Nanobody substitutions against a bacterial P-II family nitrogen regulator

The nanobody covered a largely helical patch of its target, a bacterial P-II family nitrogen regulator, where charged side chains lay beside hydrophobic ones. All structures and binding outcomes here were computed rather than measured.

Target sequence: MKEVKAIIQPFMANHVLDSLHQIEGVSGVMSSEVRCTSAARGNLNPDINTRIELVVPDSLVDKVVDAIQLHAHTGRRGDGRIFVVDVVHAIVIRSGEKQE

Starting nanobody: EVQLVESGGGLVQAGDSLRLSCTASGRSVNDYVVAWFRQAPGKEREFVSVILASTDVTDYADSVRGRFSISADSAKNTVYLQMNSLKPEDTAVYYCAVISLKDIGRAYRAEYYQHWGQGTQVTVSS

Structure prediction before any mutation:
Amino acid sequence: MKEVKAIIQPFMANHVLDSLHQIEGVSGVMSSEVRCTSAARGNLNPDINTRIELVVPDSLVDKVVDAIQLHAHTGRRGDGRIFVVDVVHAIVIRSGEKQE
Amino acid sequence: EVQLVESGGGLVQAGDSLRLSCTASGRSVNDYVVAWFRQAPGKEREFVSVILASTDVTDYADSVRGRFSISADSAKNTVYLQMNSLKPEDTAVYYCAVISLKDIGRAYRAEYYQHWGQGTQVTVSS
Repeated sequence: MKEVKAIIQPFMANHVLDSLHQIEGVSGVMSSEVRCTSAARGNLNPDINTRIELVVPDSLVDKVVDAIQLHAHTGRRGDGRIFVVDVVHAIVIRSGEKQE
Repeated sequence: EVQLVESGGGLVQAGDSLRLSCTASGRSVNDYVVAWFRQAPGKEREFVSVILASTDVTDYADSVRGRFSISADSAKNTVYLQMNSLKPEDTAVYYCAVISLKDIGRAYRAEYYQHWGQGTQVTVSS
């Protein structure tokens, strides 16, 4: 399984979230506000961004990445960045069950 | 050198459904962002729907969301637009078009599309 993290412009966030919620097998999409204090001309805005996070099966990664890319892209600097990260284990706190 | 041929247009009554097809040749639809645009008389082409055929990622213009559905059949190299609950305002020439997957963020703007079909007329009477 993979964790997909995206830092995107806040005004694009609703489109991205709506698209992700339409993907069968996607649940538990998390969003938060983040400040980027040093990326004046990087891939991120130098102000408030929206951070989107979800964990998905490997088979859904390409679809999730495409959905975020489609709905977050403006073609300008500050569009953000997507990270795909390996999940070594996930542990269900209530049961202690290890998932991979 | 992809070529696109639309079909399935026609005259229908409000509330009816139509299914448009866009068949590609020369290249696979999986290599592209594939979109439908429409053009009513006297207006510019407007975005209707988009699909990335390889992942089935889709989006829709707000005016058609919930009524239209885009899909792909890679085996037939064809993209479909299922149009339900048609309204007179949906009357237009419908075009399919493609751009490279690397240009996915430009999927909503007709001016960035490189290859276009010739269009199919959809007319919805009251």

Numbering runs sequentially along each chain, not by an antibody scheme, and every substitution was in the nanobody. Initially, its CDR2 loop lay against target Asp62, Lys63, Asp66, Ala67 and His71, while CDR3 met target Asp66, Gln69 and Leu70.

The first design, with isoleucine in place of Val57 (CDR2) and lysine in place of Leu101 (CDR3), was predicted to bind better. Isoleucine kept valine's contacts and also reached the target's hydrophobic Ile23 and Leu70. Lysine formed a salt bridge with target Asp66, where leucine had made no lasting contact. Either could have helped, and both entered the running best.

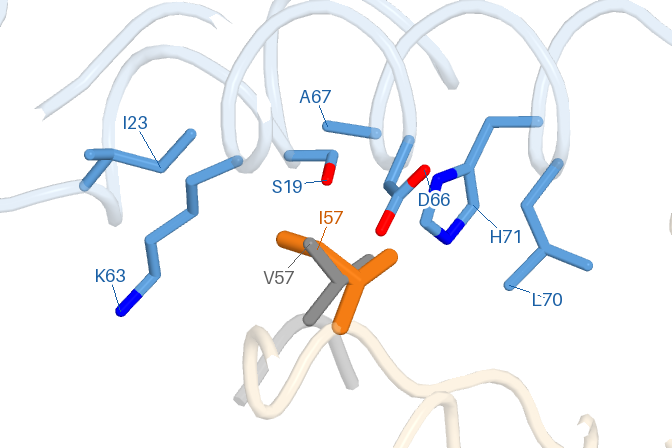
Isoleucine in place of Val57 near target Ile23 and Leu70, with the old side chain gray, the new one orange and target residues blue. Throughout, dashed lines are the polar contacts of just the one model drawn; only those that persist from model to model count as bonds in the text.

Glutamate in place of Ile57, asparagine in place of Asp59 (CDR2) and leucine in place of Arg106 (CDR3) were predicted to destabilize the complex greatly. No reliable binding arrangement emerged. A carboxylate plausibly suited the site between target Leu70 and Asp66 poorly, though the other substitutions could have contributed.

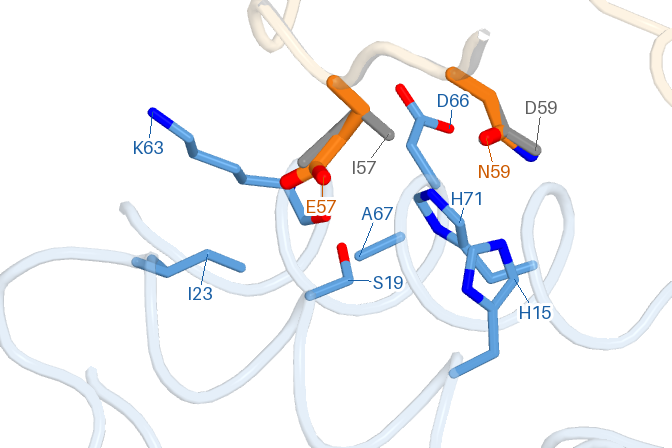
Glutamate in place of Ile57 and asparagine in place of Asp59, overlaid on the earlier pose near target Asp66 and His71.

With histidines in place of Leu52 (CDR2) and Asp59, predicted affinity decreased sharply, and the nanobody could not be placed with confidence. Leu52 had rested against target Asp66 and Leu70, and Asp59 against target His71. Polar rings may have fitted either site badly.

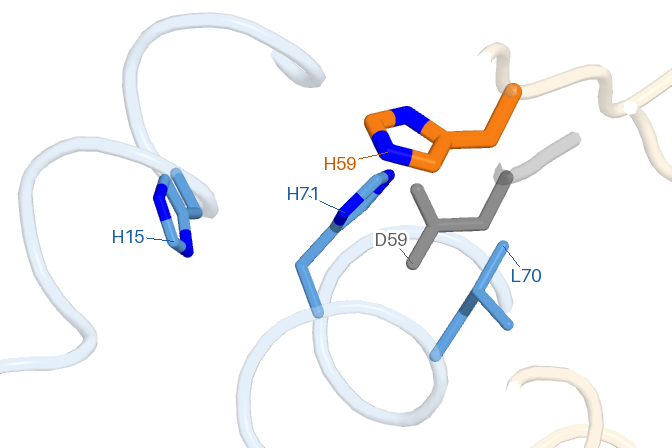
Histidine in place of Asp59 beside target His15, Leu70 and His71.

A design with glutamate in place of Val50 (CDR2), glycine in place of Ile104 (CDR3) and phenylalanine in place of Arg106 was predicted to bind far worse. Its position on the target was uncertain. Val50 and Ile104 had both covered target Leu70, so adding a charge and removing a side chain probably spoiled that hydrophobic contact.

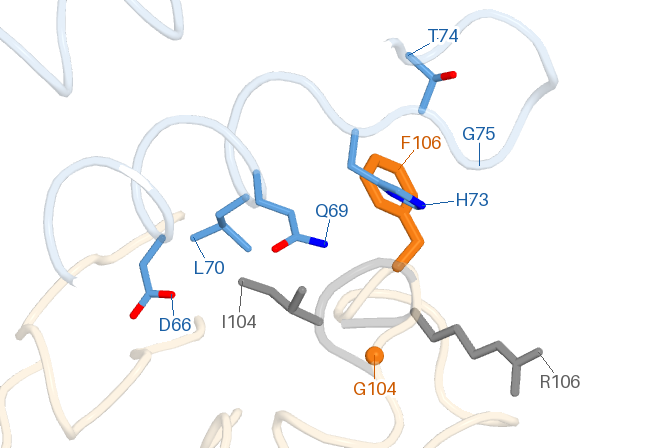
Phenylalanine in place of Arg106 and glycine in place of Ile104, overlaid on the earlier pose near target Gln69, Leu70 and His73.

Valine in place of Ile57, with proline in place of Gly105 (CDR3), left predicted affinity about unchanged. Valine gave up target Ile23, while proline kept the backbone hydrogen bond to target His73 and added packing against it. The effects may have been small or offsetting, and neither substitution was kept.

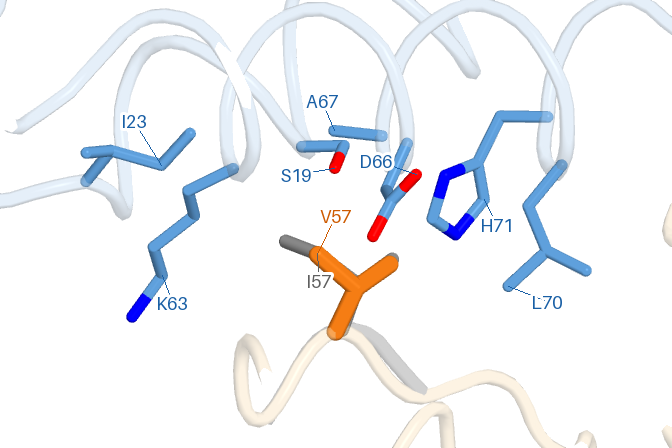
Valine in place of Ile57 near target Ile23, Ala67 and Leu70.

Arginine in place of Ser54 (CDR2), on its own, was predicted to stabilize the complex. Serine had only grazed target Asp66, whereas the long, positive arginine formed a salt bridge with target Asp62. That pairing likely explained the gain, and Arg54 joined the running best.

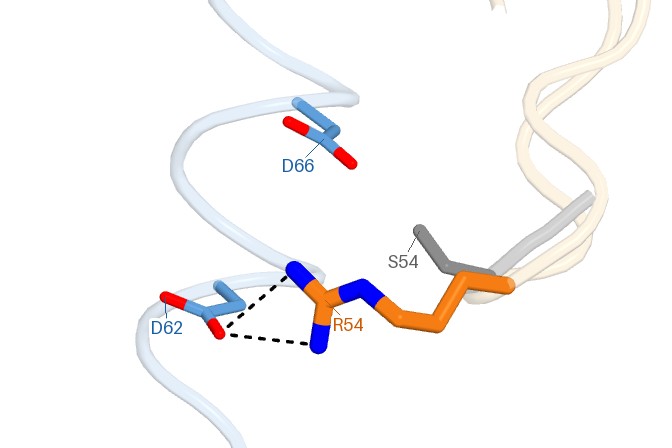
Arginine in place of Ser54 beside target Asp62 and Asp66.

Predicted affinity decreased with glutamate in place of Asp59, serine in place of Lys101 and leucine in place of Gly105. Glutamate preserved aspartate's hydrogen bond to target His15, and leucine added contact with target Gln69 and His73. Serine, however, lost the salt bridge to target Asp66, which may have outweighed the extra packing.

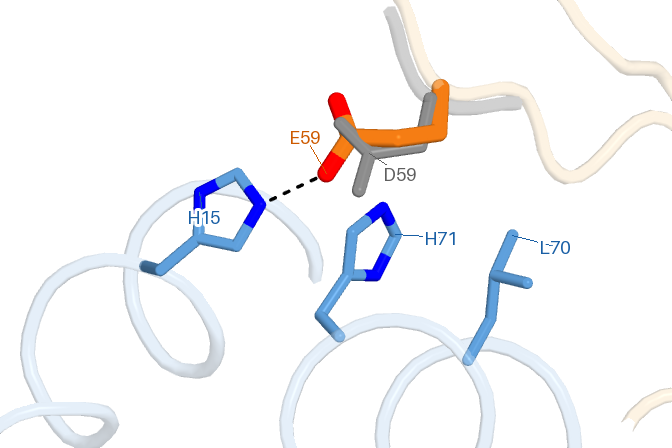
Glutamate in place of Asp59 beside target His15, Leu70 and His71.

Asparagine in place of Gly105 and lysine in place of Tyr108 (CDR3) gave a design predicted to bind worse. Asparagine retained the backbone bond to target His73. Tyrosine had lain against target Leu70 and hydrogen-bonded to its backbone, but lysine hardly reached it, suggesting that a flexible, charged chain was a poor replacement for the ring.

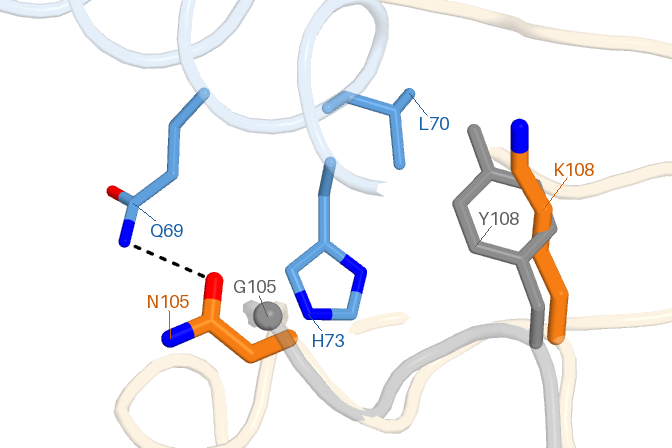
Asparagine in place of Gly105 and lysine in place of Tyr108 near target Gln69, Leu70 and His73.

Proline in place of Val33 (CDR1) and valine in place of Thr58 (CDR2) increased predicted affinity. Position 33 stayed off the target, and position 58 kept its backbone hydrogen bond to target His71. Elsewhere, Gly105 switched its backbone bond from target His73 to Gly75, Tyr108 shifted from target Leu70 to His73, and Ile57 left target Ile23. The benefit may have come indirectly through loop shape, and both substitutions were carried forward.

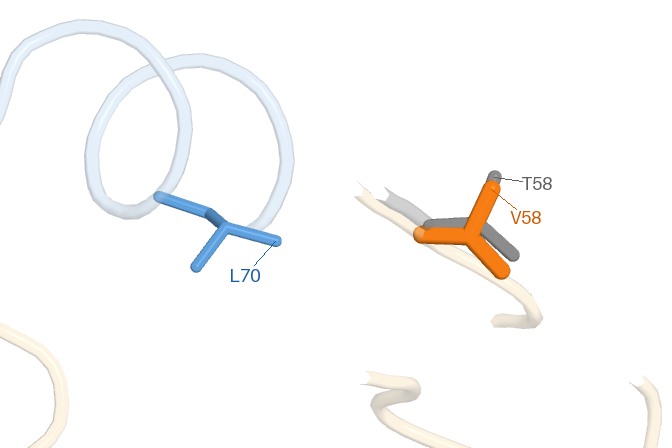
Valine in place of Thr58 near target Leu70.

The next design had lysine in place of Arg106 and glycine in place of Arg109 (CDR3), and was predicted to bind worse. The arginines had merely brushed target His73 and Gly75, respectively. Gly105 moved its bond back to target His73, and Ile57 and Asp59 lost contact with target Leu70, although Tyr108 regained it. The arginines may therefore have helped position the loops.

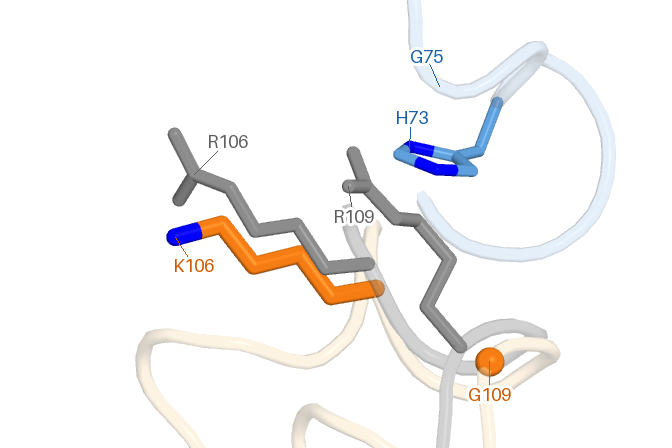
Lysine in place of Arg106 and glycine in place of Arg109 near target His73 and Gly75.

A large decrease in predicted affinity followed histidine in place of Asp59 and asparagine in place of Ile104. Histidine still met target His71 but lost the hydrogen bond to His15 and the contact with Leu70. Polar asparagine only skimmed target Gln69 and Leu70, which isoleucine had covered. New hydrogen bonds elsewhere apparently did not compensate.

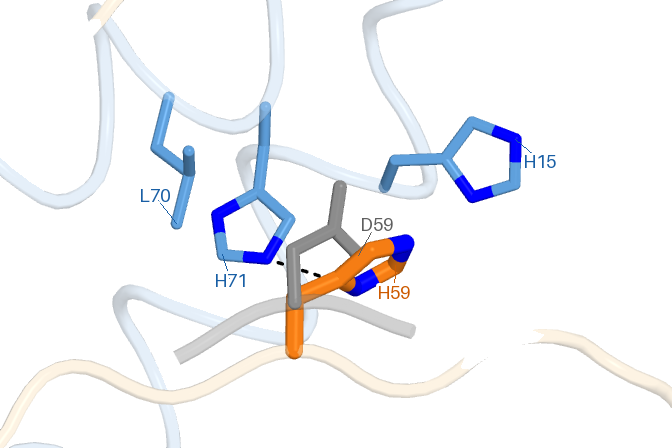
Histidine in place of Asp59 near target His15, Leu70 and His71.

Alanine in place of Thr55 (CDR2) and serine in place of Arg106 were predicted to weaken binding severely, leaving no trustworthy model of the complex. Threonine had nestled among target Asp62, Lys63 and Asp66, hydrogen-bonding to Asp66. Alanine lacks the hydroxyl for that bond, though losing Arg106 could also have mattered.

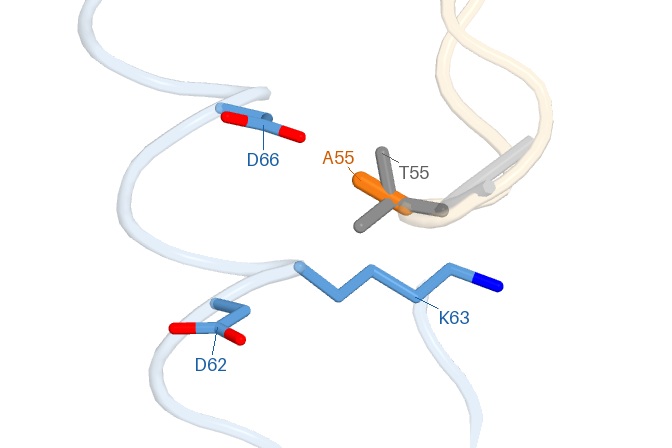
Alanine in place of Thr55, overlaid on the earlier pose beside target Asp62, Lys63 and Asp66.

With serine in place of Val58 and methionine in place of Ile99 (CDR3), the nanobody was predicted to bind better. The backbone bond from position 58 to target His71 persisted, and position 99 remained out of contact. Thr55 gained a backbone hydrogen bond to target Lys63, but the substituted residues' own contacts did not explain the improvement. This became the running best.

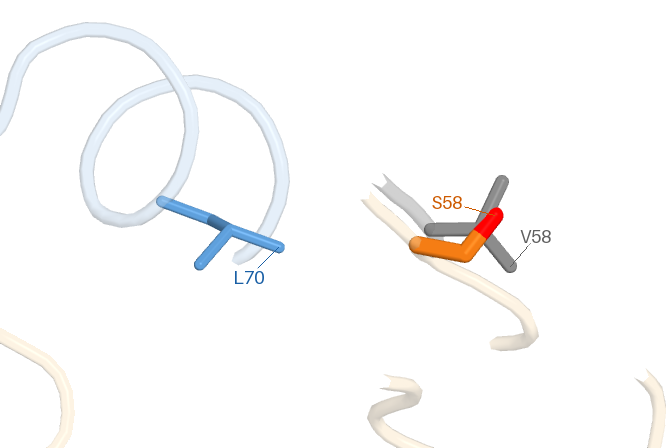
Serine in place of Val58 near target Leu70.

Three CDR3 substitutions, arginine in place of Lys102, tyrosine in place of Asp103 and phenylalanine in place of Tyr108, were together predicted to stabilize the complex. Arg102 took over the salt bridge to target Asp66 from Lys101, whereas Lys102 had made no stable contact. Position 103 stayed off the target, and phenylalanine met target His73 as tyrosine had, suggesting the hydroxyl was dispensable. Leu52 gained contact with target Leu70, while Gly105 lost its bond to target Gly75. All three were kept, with their separate effects unresolved.

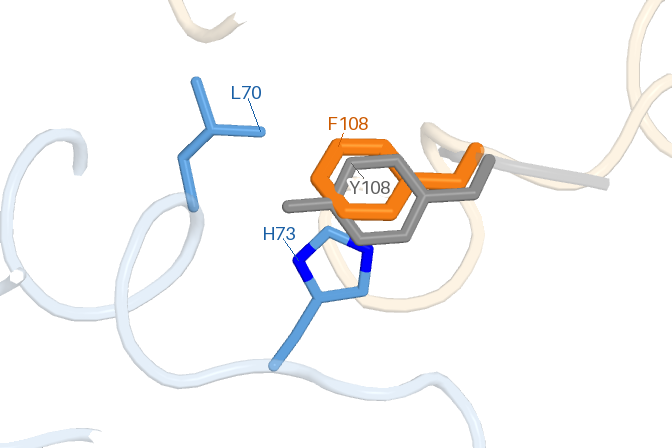
Phenylalanine in place of Tyr108 beside target Leu70 and His73.

Glutamate in place of Arg102, with lysine in place of Arg109, decreased predicted affinity steeply. The salt bridge to target Asp66 vanished, as did the faint contact between position 109 and target Gly75. Reversing the charge near an aspartate was the likelier cause.

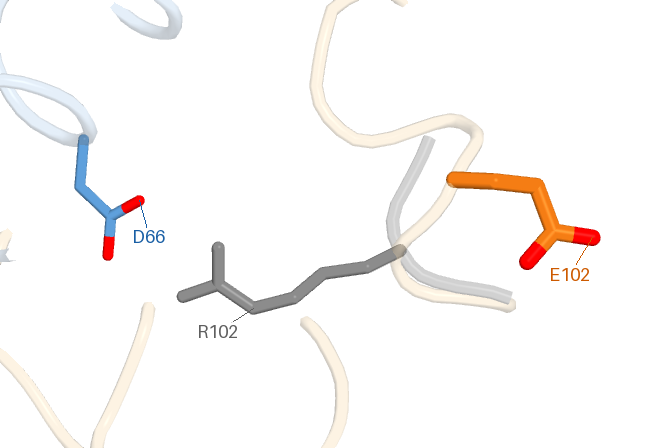
Glutamate in place of Arg102 near target Asp66.

A nanobody with tyrosine in place of Asp59 and leucine in place of Arg106 was predicted to bind much worse. Tyrosine still touched target Leu70 and His71 but made no hydrogen bond to His15. Leucine lost arginine's light contacts with target His73 and Gly75, and Thr55 lost its bond to target Lys63. Bulk at position 59 seemed unable to replace the polar interaction.

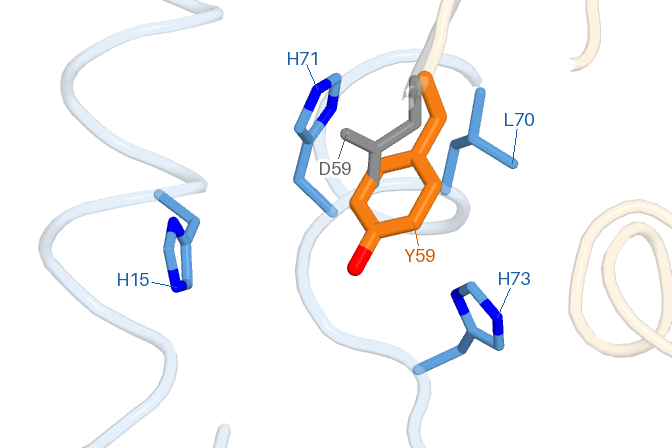
Tyrosine in place of Asp59 near target His15, Leu70, His71 and His73.

Histidine in place of Thr55 alone was predicted to destabilize the complex. It remained against target Asp62 and Lys63 but lost the hydrogen bonds to Lys63 and Asp66, and Ile57 slipped off target Leu70. The site appeared to prefer a compact side chain bearing a hydroxyl.

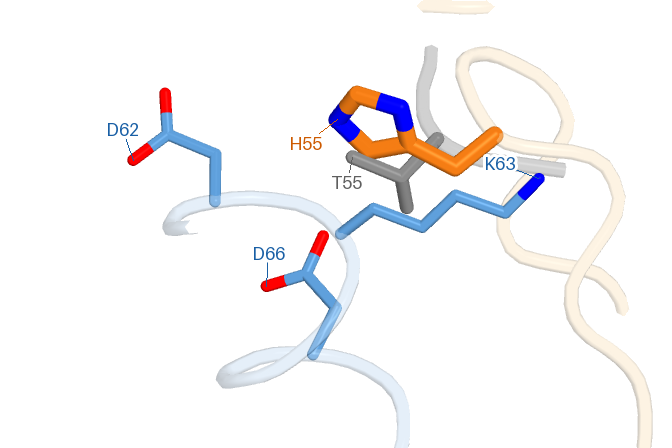
Histidine in place of Thr55 beside target Asp62, Lys63 and Asp66.

Glycine in place of Asp59, also alone, caused a large decrease in predicted affinity. The hydrogen bond to target His15 disappeared and contact with target Leu70 and His71 became marginal. Leu52 also left target Leu70, though Phe108 reached it. This isolated position 59 as important, probably through both its carboxylate and its packing.

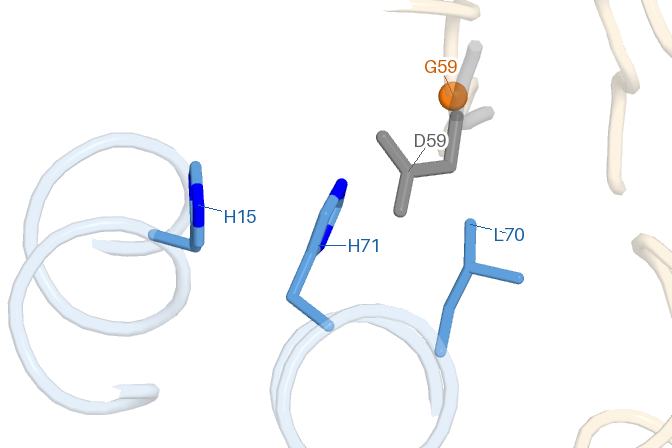
Glycine in place of Asp59 near target His15, Leu70 and His71.

The best design overall was the one that introduced Arg102, Tyr103 and Phe108, and it also carried Pro33, Arg54, Ile57, Ser58, Met99 and Lys101. It was predicted to bind far better than the starting nanobody, with a confidently modelled interface.

Final nanobody: EVQLVESGGGLVQAGDSLRLSCTASGRSVNDYPVAWFRQAPGKEREFVSVILARTDISDYADSVRGRFSISADSAKNTVYLQMNSLKPEDTAVYYCAVMSKRYIGRAFRAEYYQHWGQGTQVTVSS

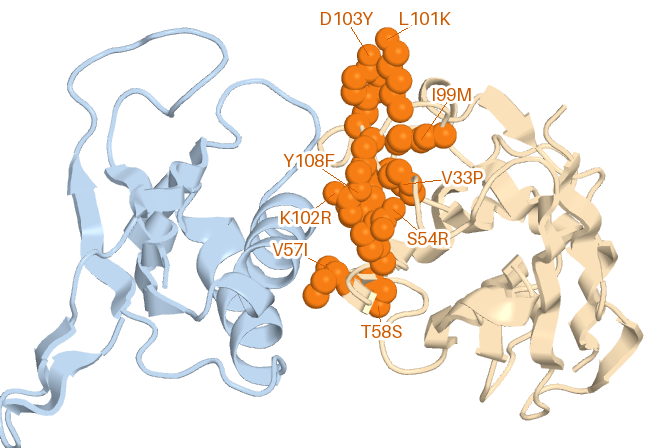
The whole final complex, with the target pale blue, the nanobody pale orange and side chains differing from the start as orange spheres.

Against this target, the predictions favored hydrophobic cover for target Leu70, supplied by nanobody Val50, Leu52, Ile57 and Ile104, with an aromatic ring at position 108 beside target His73. Target Asp66 was best served by the hydroxyl of Thr55 and a positive CDR3 partner, ultimately Arg102. Arginine at 54 also helped, although its bridge to target Asp62 was not among the final contacts. Aspartate was favored at 59, facing target His15 and His71, while position 58 bonded through its backbone and accepted several side chains.

The predictions argued against replacing Asp59 or Thr55, putting charged or polar groups into the cluster around target Leu70, and placing an acid near target Asp66. Every design that replaced Arg106 or Arg109 was also predicted to bind worse, but neither was changed alone, so the case for keeping them remained tentative.